Fitting a nanobody to a PemK/MazF toxin

The surface this nanobody covers runs from a loop rich in proline and phenylalanine, across neighboring strands, to a short helix, with charged side chains scattered among the hydrophobic ones. It belongs to a PemK/MazF family toxin from a type II toxin-antitoxin system of Gracilimonas.

The target sequence is: MTYKRWDIVLLPFPFTDLKATKKRPALILSPIDYNSGPDVLVMFVTSNLKTKPKQGDHILTEWKQAGLPKPSMTRMKIATIDKTLVVKKIARLTKKDQQALAENIREFFGI

The starting nanobody is: QVQLVESGGGLVQAGGSLRLSCAASGSTYSFNVMGWYRQAPGKQREVVATSHIDGTTNYADSVKGRFTISRDNDKNTVDLQMNNLKPEDTADYYCRAVNIDPNFRTYPYWGQGTQVTVSS

Every structure here is modelled, and every effect on binding comes from a computed interface score rather than an experiment. Each step mutates the incumbent, the best design so far, and is compared with it. Mutated residues always belong to the nanobody, whose binding loops are CDR1, CDR2 and CDR3. Numbering is sequential along each chain, not by an antibody scheme.

What happens with Asn32 to Tyr and Thr50 to Asn? Asn32 in CDR1 rests on target Pro12, and Thr50 in CDR2 on target Thr84.

Result: Computed binding goes down, and the incumbent stays. The variant cannot be placed reliably, so crowding by the larger tyrosine is only a guess.

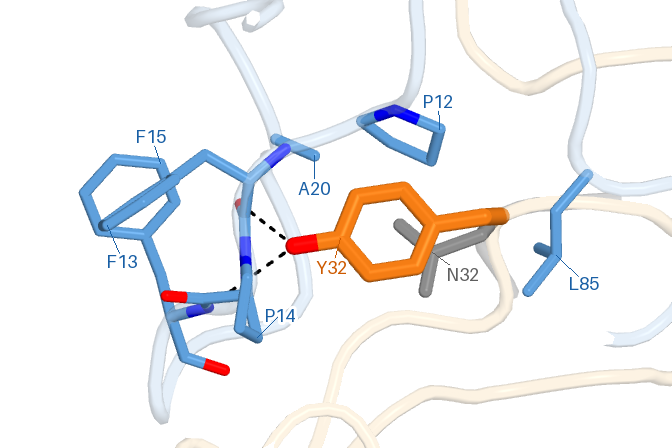
Asn32 to Tyr near target Pro12 and Phe15, with the old side chain gray, the new one orange and target residues blue. Dashes in these pictures mark polar contacts in a single prediction; a bond that most other predictions lack is treated as absent in the text.

How do Asp54 to Tyr, Asn99 to Arg and Ile100 to Val fare? Asp54 in CDR2 touches target Thr21 and forms a salt bridge with Lys23. In CDR3, Asn99 grazes target Phe15 and Ile100 meets target Leu85.

Result: They are predicted to impair binding severely and are dropped. No dependable structure emerges, though tyrosine cannot supply the charge that pairs with the lysine.

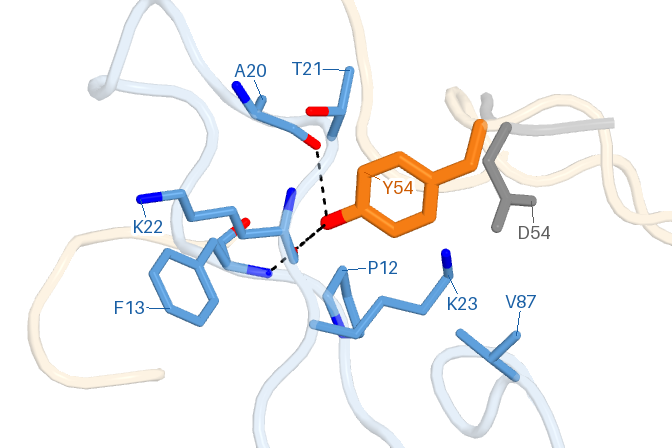
Asp54 to Tyr beside target Thr21 and Lys23.

What about His52 to Glu with Asn58 to Ser, both in CDR2? His52 hydrogen-bonds to the backbone of target Thr84 and Val86 and lies against Val87, which nanobody Asn58 just brushes.

Result: Computed binding drops sharply, and the pair is discarded. The geometry is uncertain, but a charged glutamate could not replace any hydrogen bond that histidine donates.

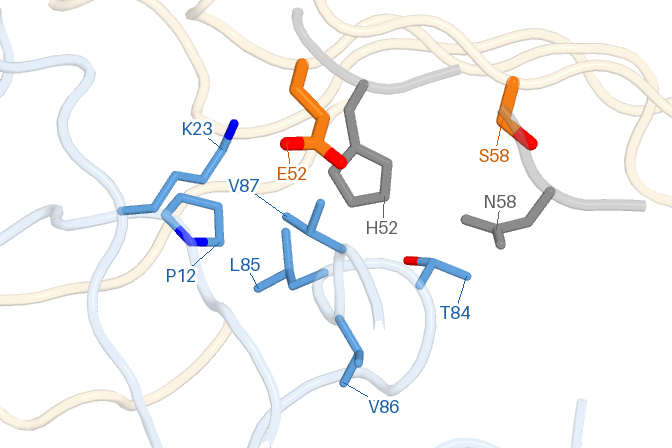
His52 to Glu and Asn58 to Ser near target Thr84, Val86 and Val87.

What do Asp54 to Asn and Ile100 to Leu do? The old residues pair with target Lys23 and contact target Leu85, respectively.

Result: The variant is inferior by the score and is set aside, with no trustworthy pose. Both swaps preserve size, so the lost charge or the altered branching may be responsible.

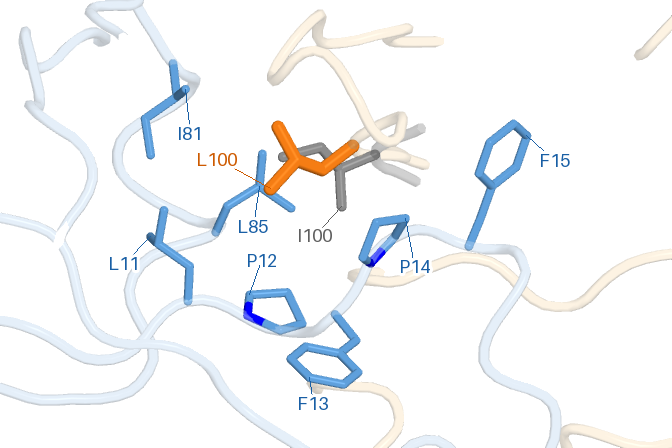
Ile100 to Leu near target Pro12 and Leu85.

How does the complex respond to Tyr29 to Thr, Arg96 to Lys and Asp101 to Asn? Tyr29 in CDR1 leans on target Phe15. In CDR3, Arg96 forms a salt bridge with target Asp82, and Asp101 skims target Pro14, Phe15 and Arg24.

Result: Computed binding holds level, so the incumbent remains. Thr29 has no lasting contact, while Lys96 keeps the bridge, suggesting that either positive side chain can serve.

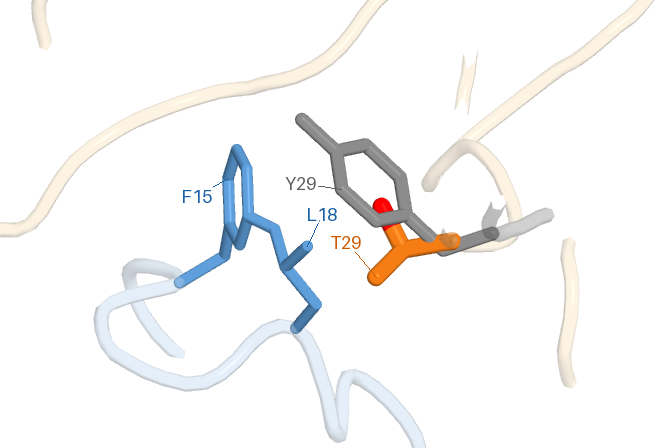
Tyr29 to Thr with target Phe15 and Leu18.

What follows from Asp101 to Glu and Phe104 to Asp? Asp101 makes only glancing contacts, while Phe104 in CDR3 sits among target Leu11, Arg24, Val42, Phe44, Ala79 and Ile81.

Result: Predicted binding is about the same, and neither is kept. Asp104 still touches target Phe44 and forms salt bridges with Arg24 and Lys77. Charge pairing may offset the lost hydrophobic packing.

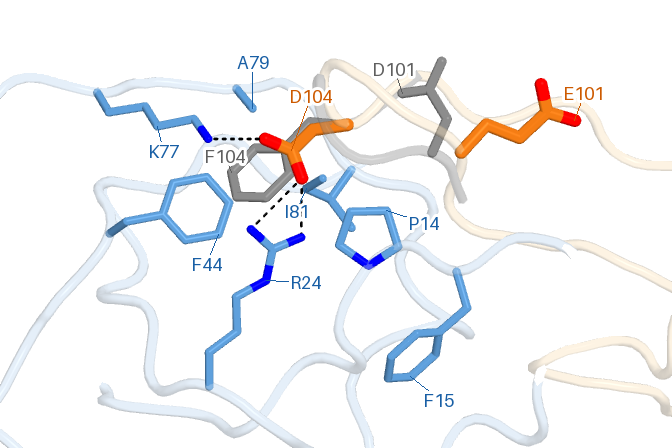
Phe104 to Asp and Asp101 to Glu near target Arg24, Phe44 and Lys77.

And Ile100 to Met with Phe104 to Leu? Ile100 contacts target Leu85, and Phe104 covers the patch around target Phe44.

Result: The score is essentially a tie, leaving the incumbent in place. Met100 reaches target Pro12 as well as Leu85, while Leu104 retains only target Ala79.

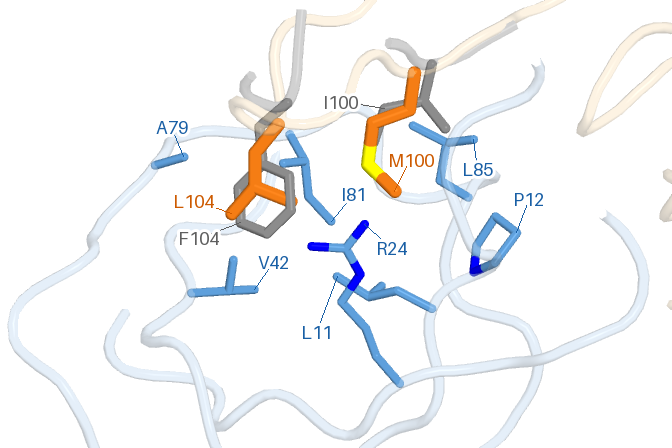
Phe104 to Leu and Ile100 to Met near target Pro12, Ala79 and Leu85.

What comes of Val33 to Tyr, Asp101 to Phe and Phe104 to Gln? Val33 in CDR1 presses on target Leu85, Asp101 skims the Pro14 loop, and Phe104 occupies its largely hydrophobic patch.

Result: The trio is predicted to destabilize the complex greatly and is rejected. No reliable pose shows why. Since position 104 accepts quite different residues, added bulk at 33 or 101 seems the likelier cause.

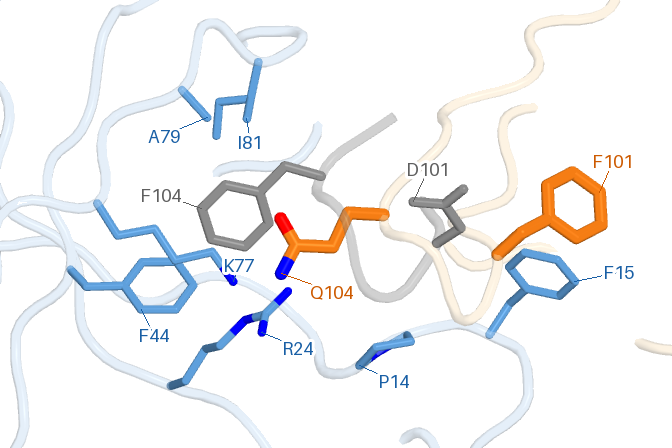
Phe104 to Gln and Asp101 to Phe, overlaid on the earlier design's pose, near target Pro14, Arg24 and Phe44.

What does Phe104 to Leu do alone? The old ring reaches from target Leu11 and Val42 to Ala79 and Ile81.

Result: Computed binding hardly moves, and the starting design stays. Leu104 touches only target Ala79, so the ring's broad contacts appear dispensable.

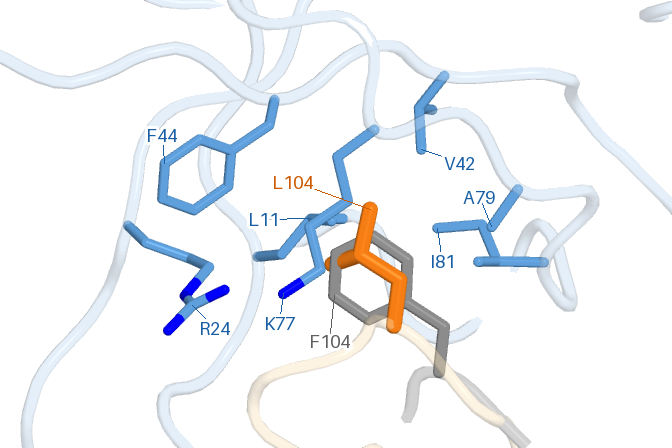
Phe104 to Leu among target Val42, Phe44, Ala79 and Ile81.

Does Asn32 to His change anything? The asparagine lies against target Pro12.

Result: No real change in binding is predicted, and asparagine is retained. His32 adds target Leu18, but nanobody Tyr29 leaves target Phe15 and Val98 leaves target Leu85, so gains and losses may cancel.

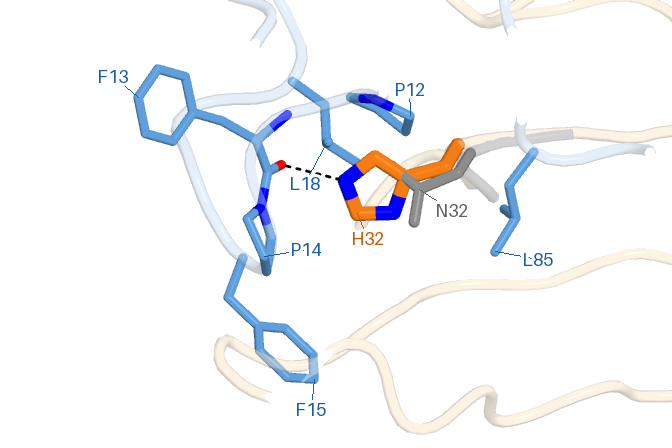
Asn32 to His beside target Pro12 and Leu18.

What is the effect of Tyr29 to Val, Ile53 to Tyr and Pro102 to Arg? Tyr29 meets target Phe15, Ile53 in CDR2 grazes target Ala20, and Pro102 in CDR3 rests on target Pro14.

Result: Computed binding goes up, and this becomes the incumbent. Val29, Tyr53 and Ser30 all contact target Phe15, Arg102 forms a salt bridge with target Asp17, and Asn32 hydrogen-bonds to the backbone of target Phe13. A closer fit around this loop probably helps, though no single mutation can take the credit.

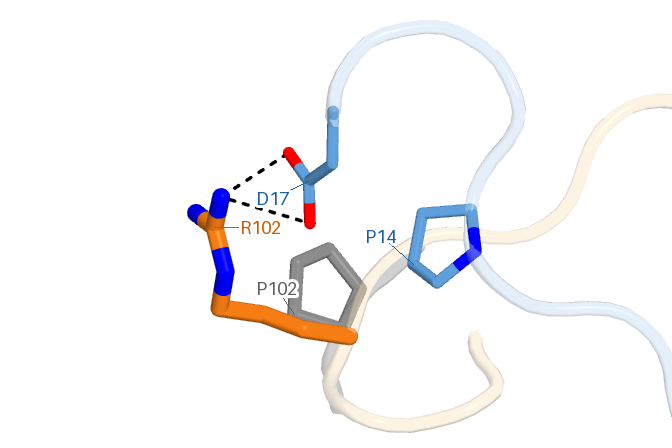
Pro102 to Arg with target Pro14 and Asp17.

How do Ser30 to Tyr and Phe104 to Leu compare? Ser30 in CDR1 touches target Phe15, and Phe104 now contacts target Leu11, Arg24, Phe44 and Ile81.

Result: They are level by the score and are not adopted. Tyr30 meets target Phe15 as Val29 loses it, perhaps a simple trade. Leu104 lies against target Phe44, Ala79 and Ile81.

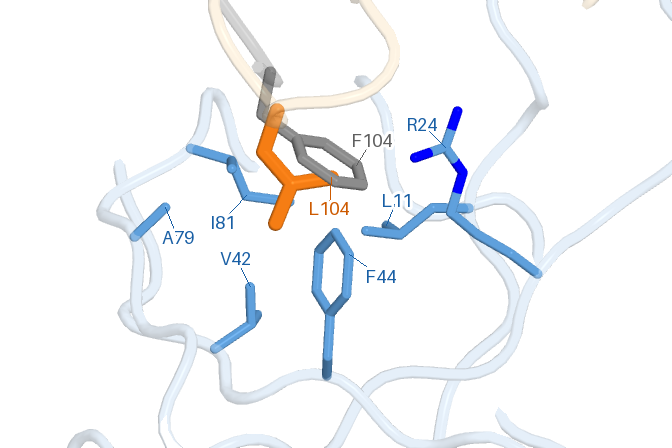
Phe104 to Leu near target Phe44, Ala79 and Ile81.

What about Val33 to Arg with His52 to Pro? Both old residues touch target Leu85, and His52 also bonds to the backbone on either side of it.

Result: Computed binding falls steeply, and both are discarded. With no credible pose, the reasons are inferred: arginine brings a long, charged side chain to a hydrophobic contact, and proline cannot reproduce histidine's hydrogen bonds.

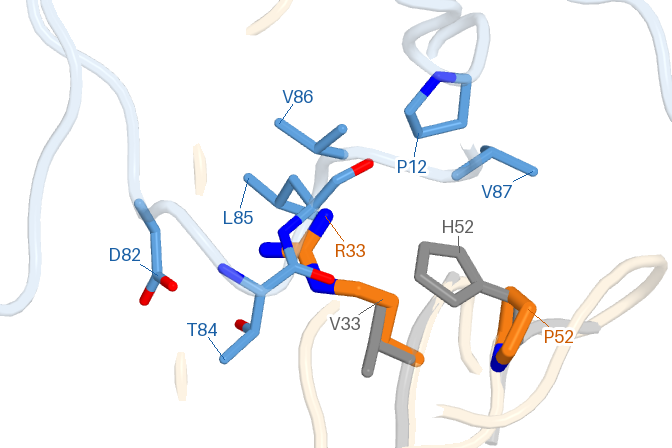
Val33 to Arg and His52 to Pro, overlaid on the earlier design's pose, near target Thr84, Leu85 and Val86.

What does removing a hydroxyl, Tyr53 to Phe, do? The tyrosine sits against target Phe15.

Result: Predicted binding is much the same, so tyrosine stays. Phe53 keeps that contact and adds target Ala20, suggesting that the hydroxyl contributes little.

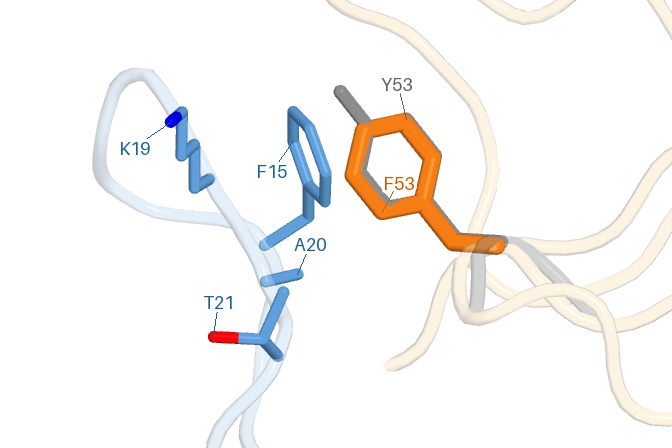
Tyr53 to Phe beside target Phe15 and Ala20.

How does Arg102 to Lys fare? The arginine forms a salt bridge with target Asp17.

Result: The score barely separates the two, and arginine remains. Lys102 merely brushes target Pro14, so the bridge appears to matter less than its neat pairing suggests.

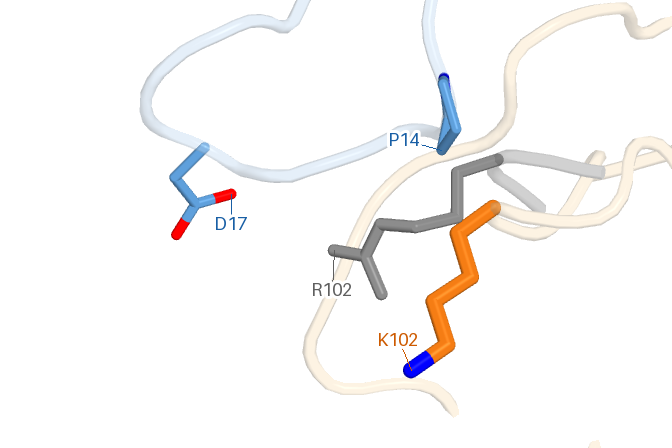
Arg102 to Lys with target Pro14 and Asp17.

What does Phe104 to Leu do by itself in this incumbent? The ring contacts target Leu11, Arg24, Phe44 and Ile81.

Result: It is predicted to improve binding and is carried forward. Leu104 touches just target Ala79, while nanobody Asn32 and Asn99 gain target Phe15 and Tyr53 shifts to target Leu18. The same mutation is neutral in the starting design, so the benefit probably depends on how the surrounding loops settle.

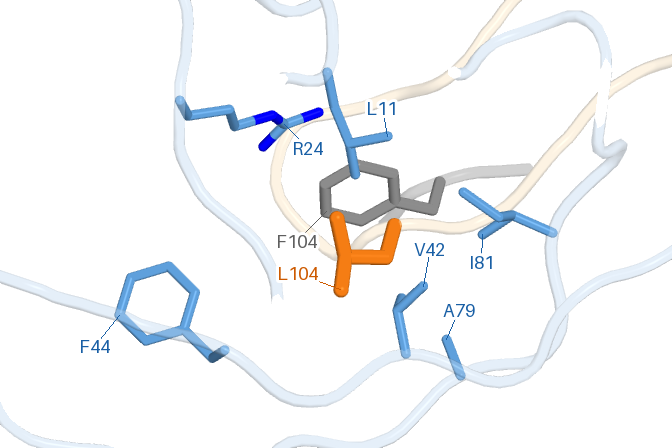
Phe104 to Leu amid target Leu11, Arg24, Phe44 and Ala79.

What happens with Asn103 to Gly and Thr106 to Gln in CDR3? Asn103 hydrogen-bonds to target Lys77, and Thr106 lies against target Ile81 and Leu85.

Result: The pair is predicted to stabilize the complex greatly, giving a new incumbent. Gln106 keeps those contacts and adds hydrogen bonds to the backbone of target Thr80 and Asp82. Nanobody framework residues Tyr37 and Val47 reach target Thr84. Gly103 has no stable contact, and CDR3 gives up its backbone bonds to target Arg24. Glutamine's reach and glycine's flexibility may both help, but this step cannot separate them.

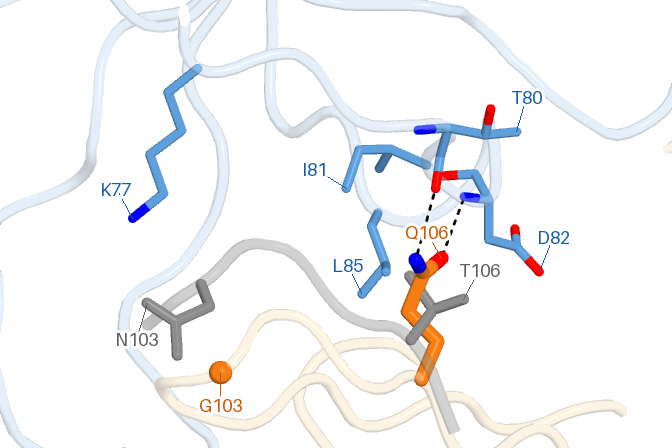
Thr106 to Gln and Asn103 to Gly near target Lys77, Thr80 and Asp82.

What does Tyr53 to Val do? The tyrosine now rests on target Leu18 and Lys19.

Result: Computed binding goes down, and tyrosine is kept. Val53 scarcely reaches target Ala20, Val29 and Asn32 lose target Phe15, and the bond from Asn32 to target Phe13 disappears. A large ring at 53 may help seat the neighboring CDR1.

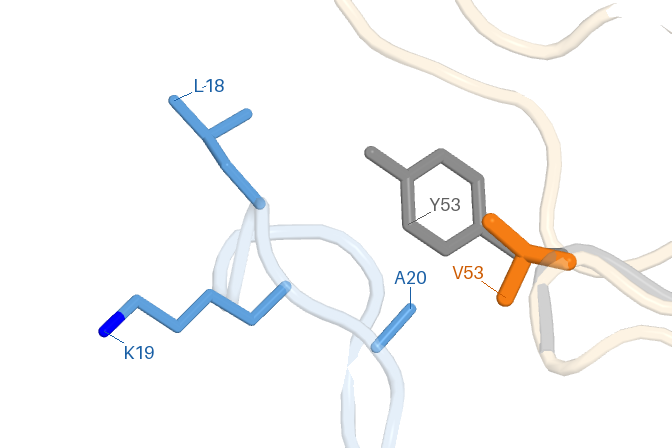
Tyr53 to Val beside target Leu18, Lys19 and Ala20.

The best design overall carries Tyr29 to Val, Ile53 to Tyr, Pro102 to Arg, Asn103 to Gly, Phe104 to Leu and Thr106 to Gln. It is far superior to the start by the score, and its interface is predicted with confidence.

Its sequence is: QVQLVESGGGLVQAGGSLRLSCAASGSTVSFNVMGWYRQAPGKQREVVATSHYDGTTNYADSVKGRFTISRDNDKNTVDLQMNNLKPEDTADYYCRAVNIDRGLRQYPYWGQGTQVTVSS

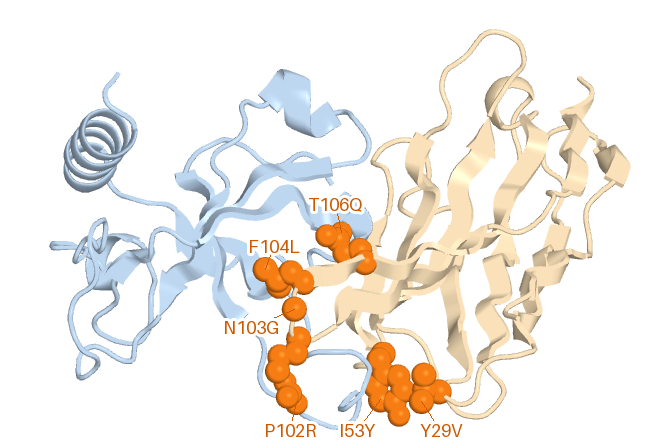
The whole final complex, with the target pale blue, the nanobody pale orange and side chains that differ from the start as orange spheres.

The predictions favor a binder that surrounds target Leu85 with aliphatic side chains, here Val33, Val98 and Ile100, and hydrogen-bonds to the nearby backbone through His52 and Gln106, the latter introduced together with Gly103. Charge pairs flank this center: a positive residue at 96 for target Asp82, and an acidic one at 54 for target Lys23.

At the target's Phe15 loop, they favor an aromatic residue at nanobody position 53, with Val29 and Asn32 close against the loop. Position 102 accepts arginine or lysine. Position 104 is tolerant too, with leucine preferred in the improved background.

The changes to avoid are bulk or charge at 33, replacing His52, and neutralizing Asp54. Tyrosine at 32 with asparagine at 50 is also disfavored. Each of these warnings comes from combined mutations with uncertain structures, so the blame on any one residue remains an inference.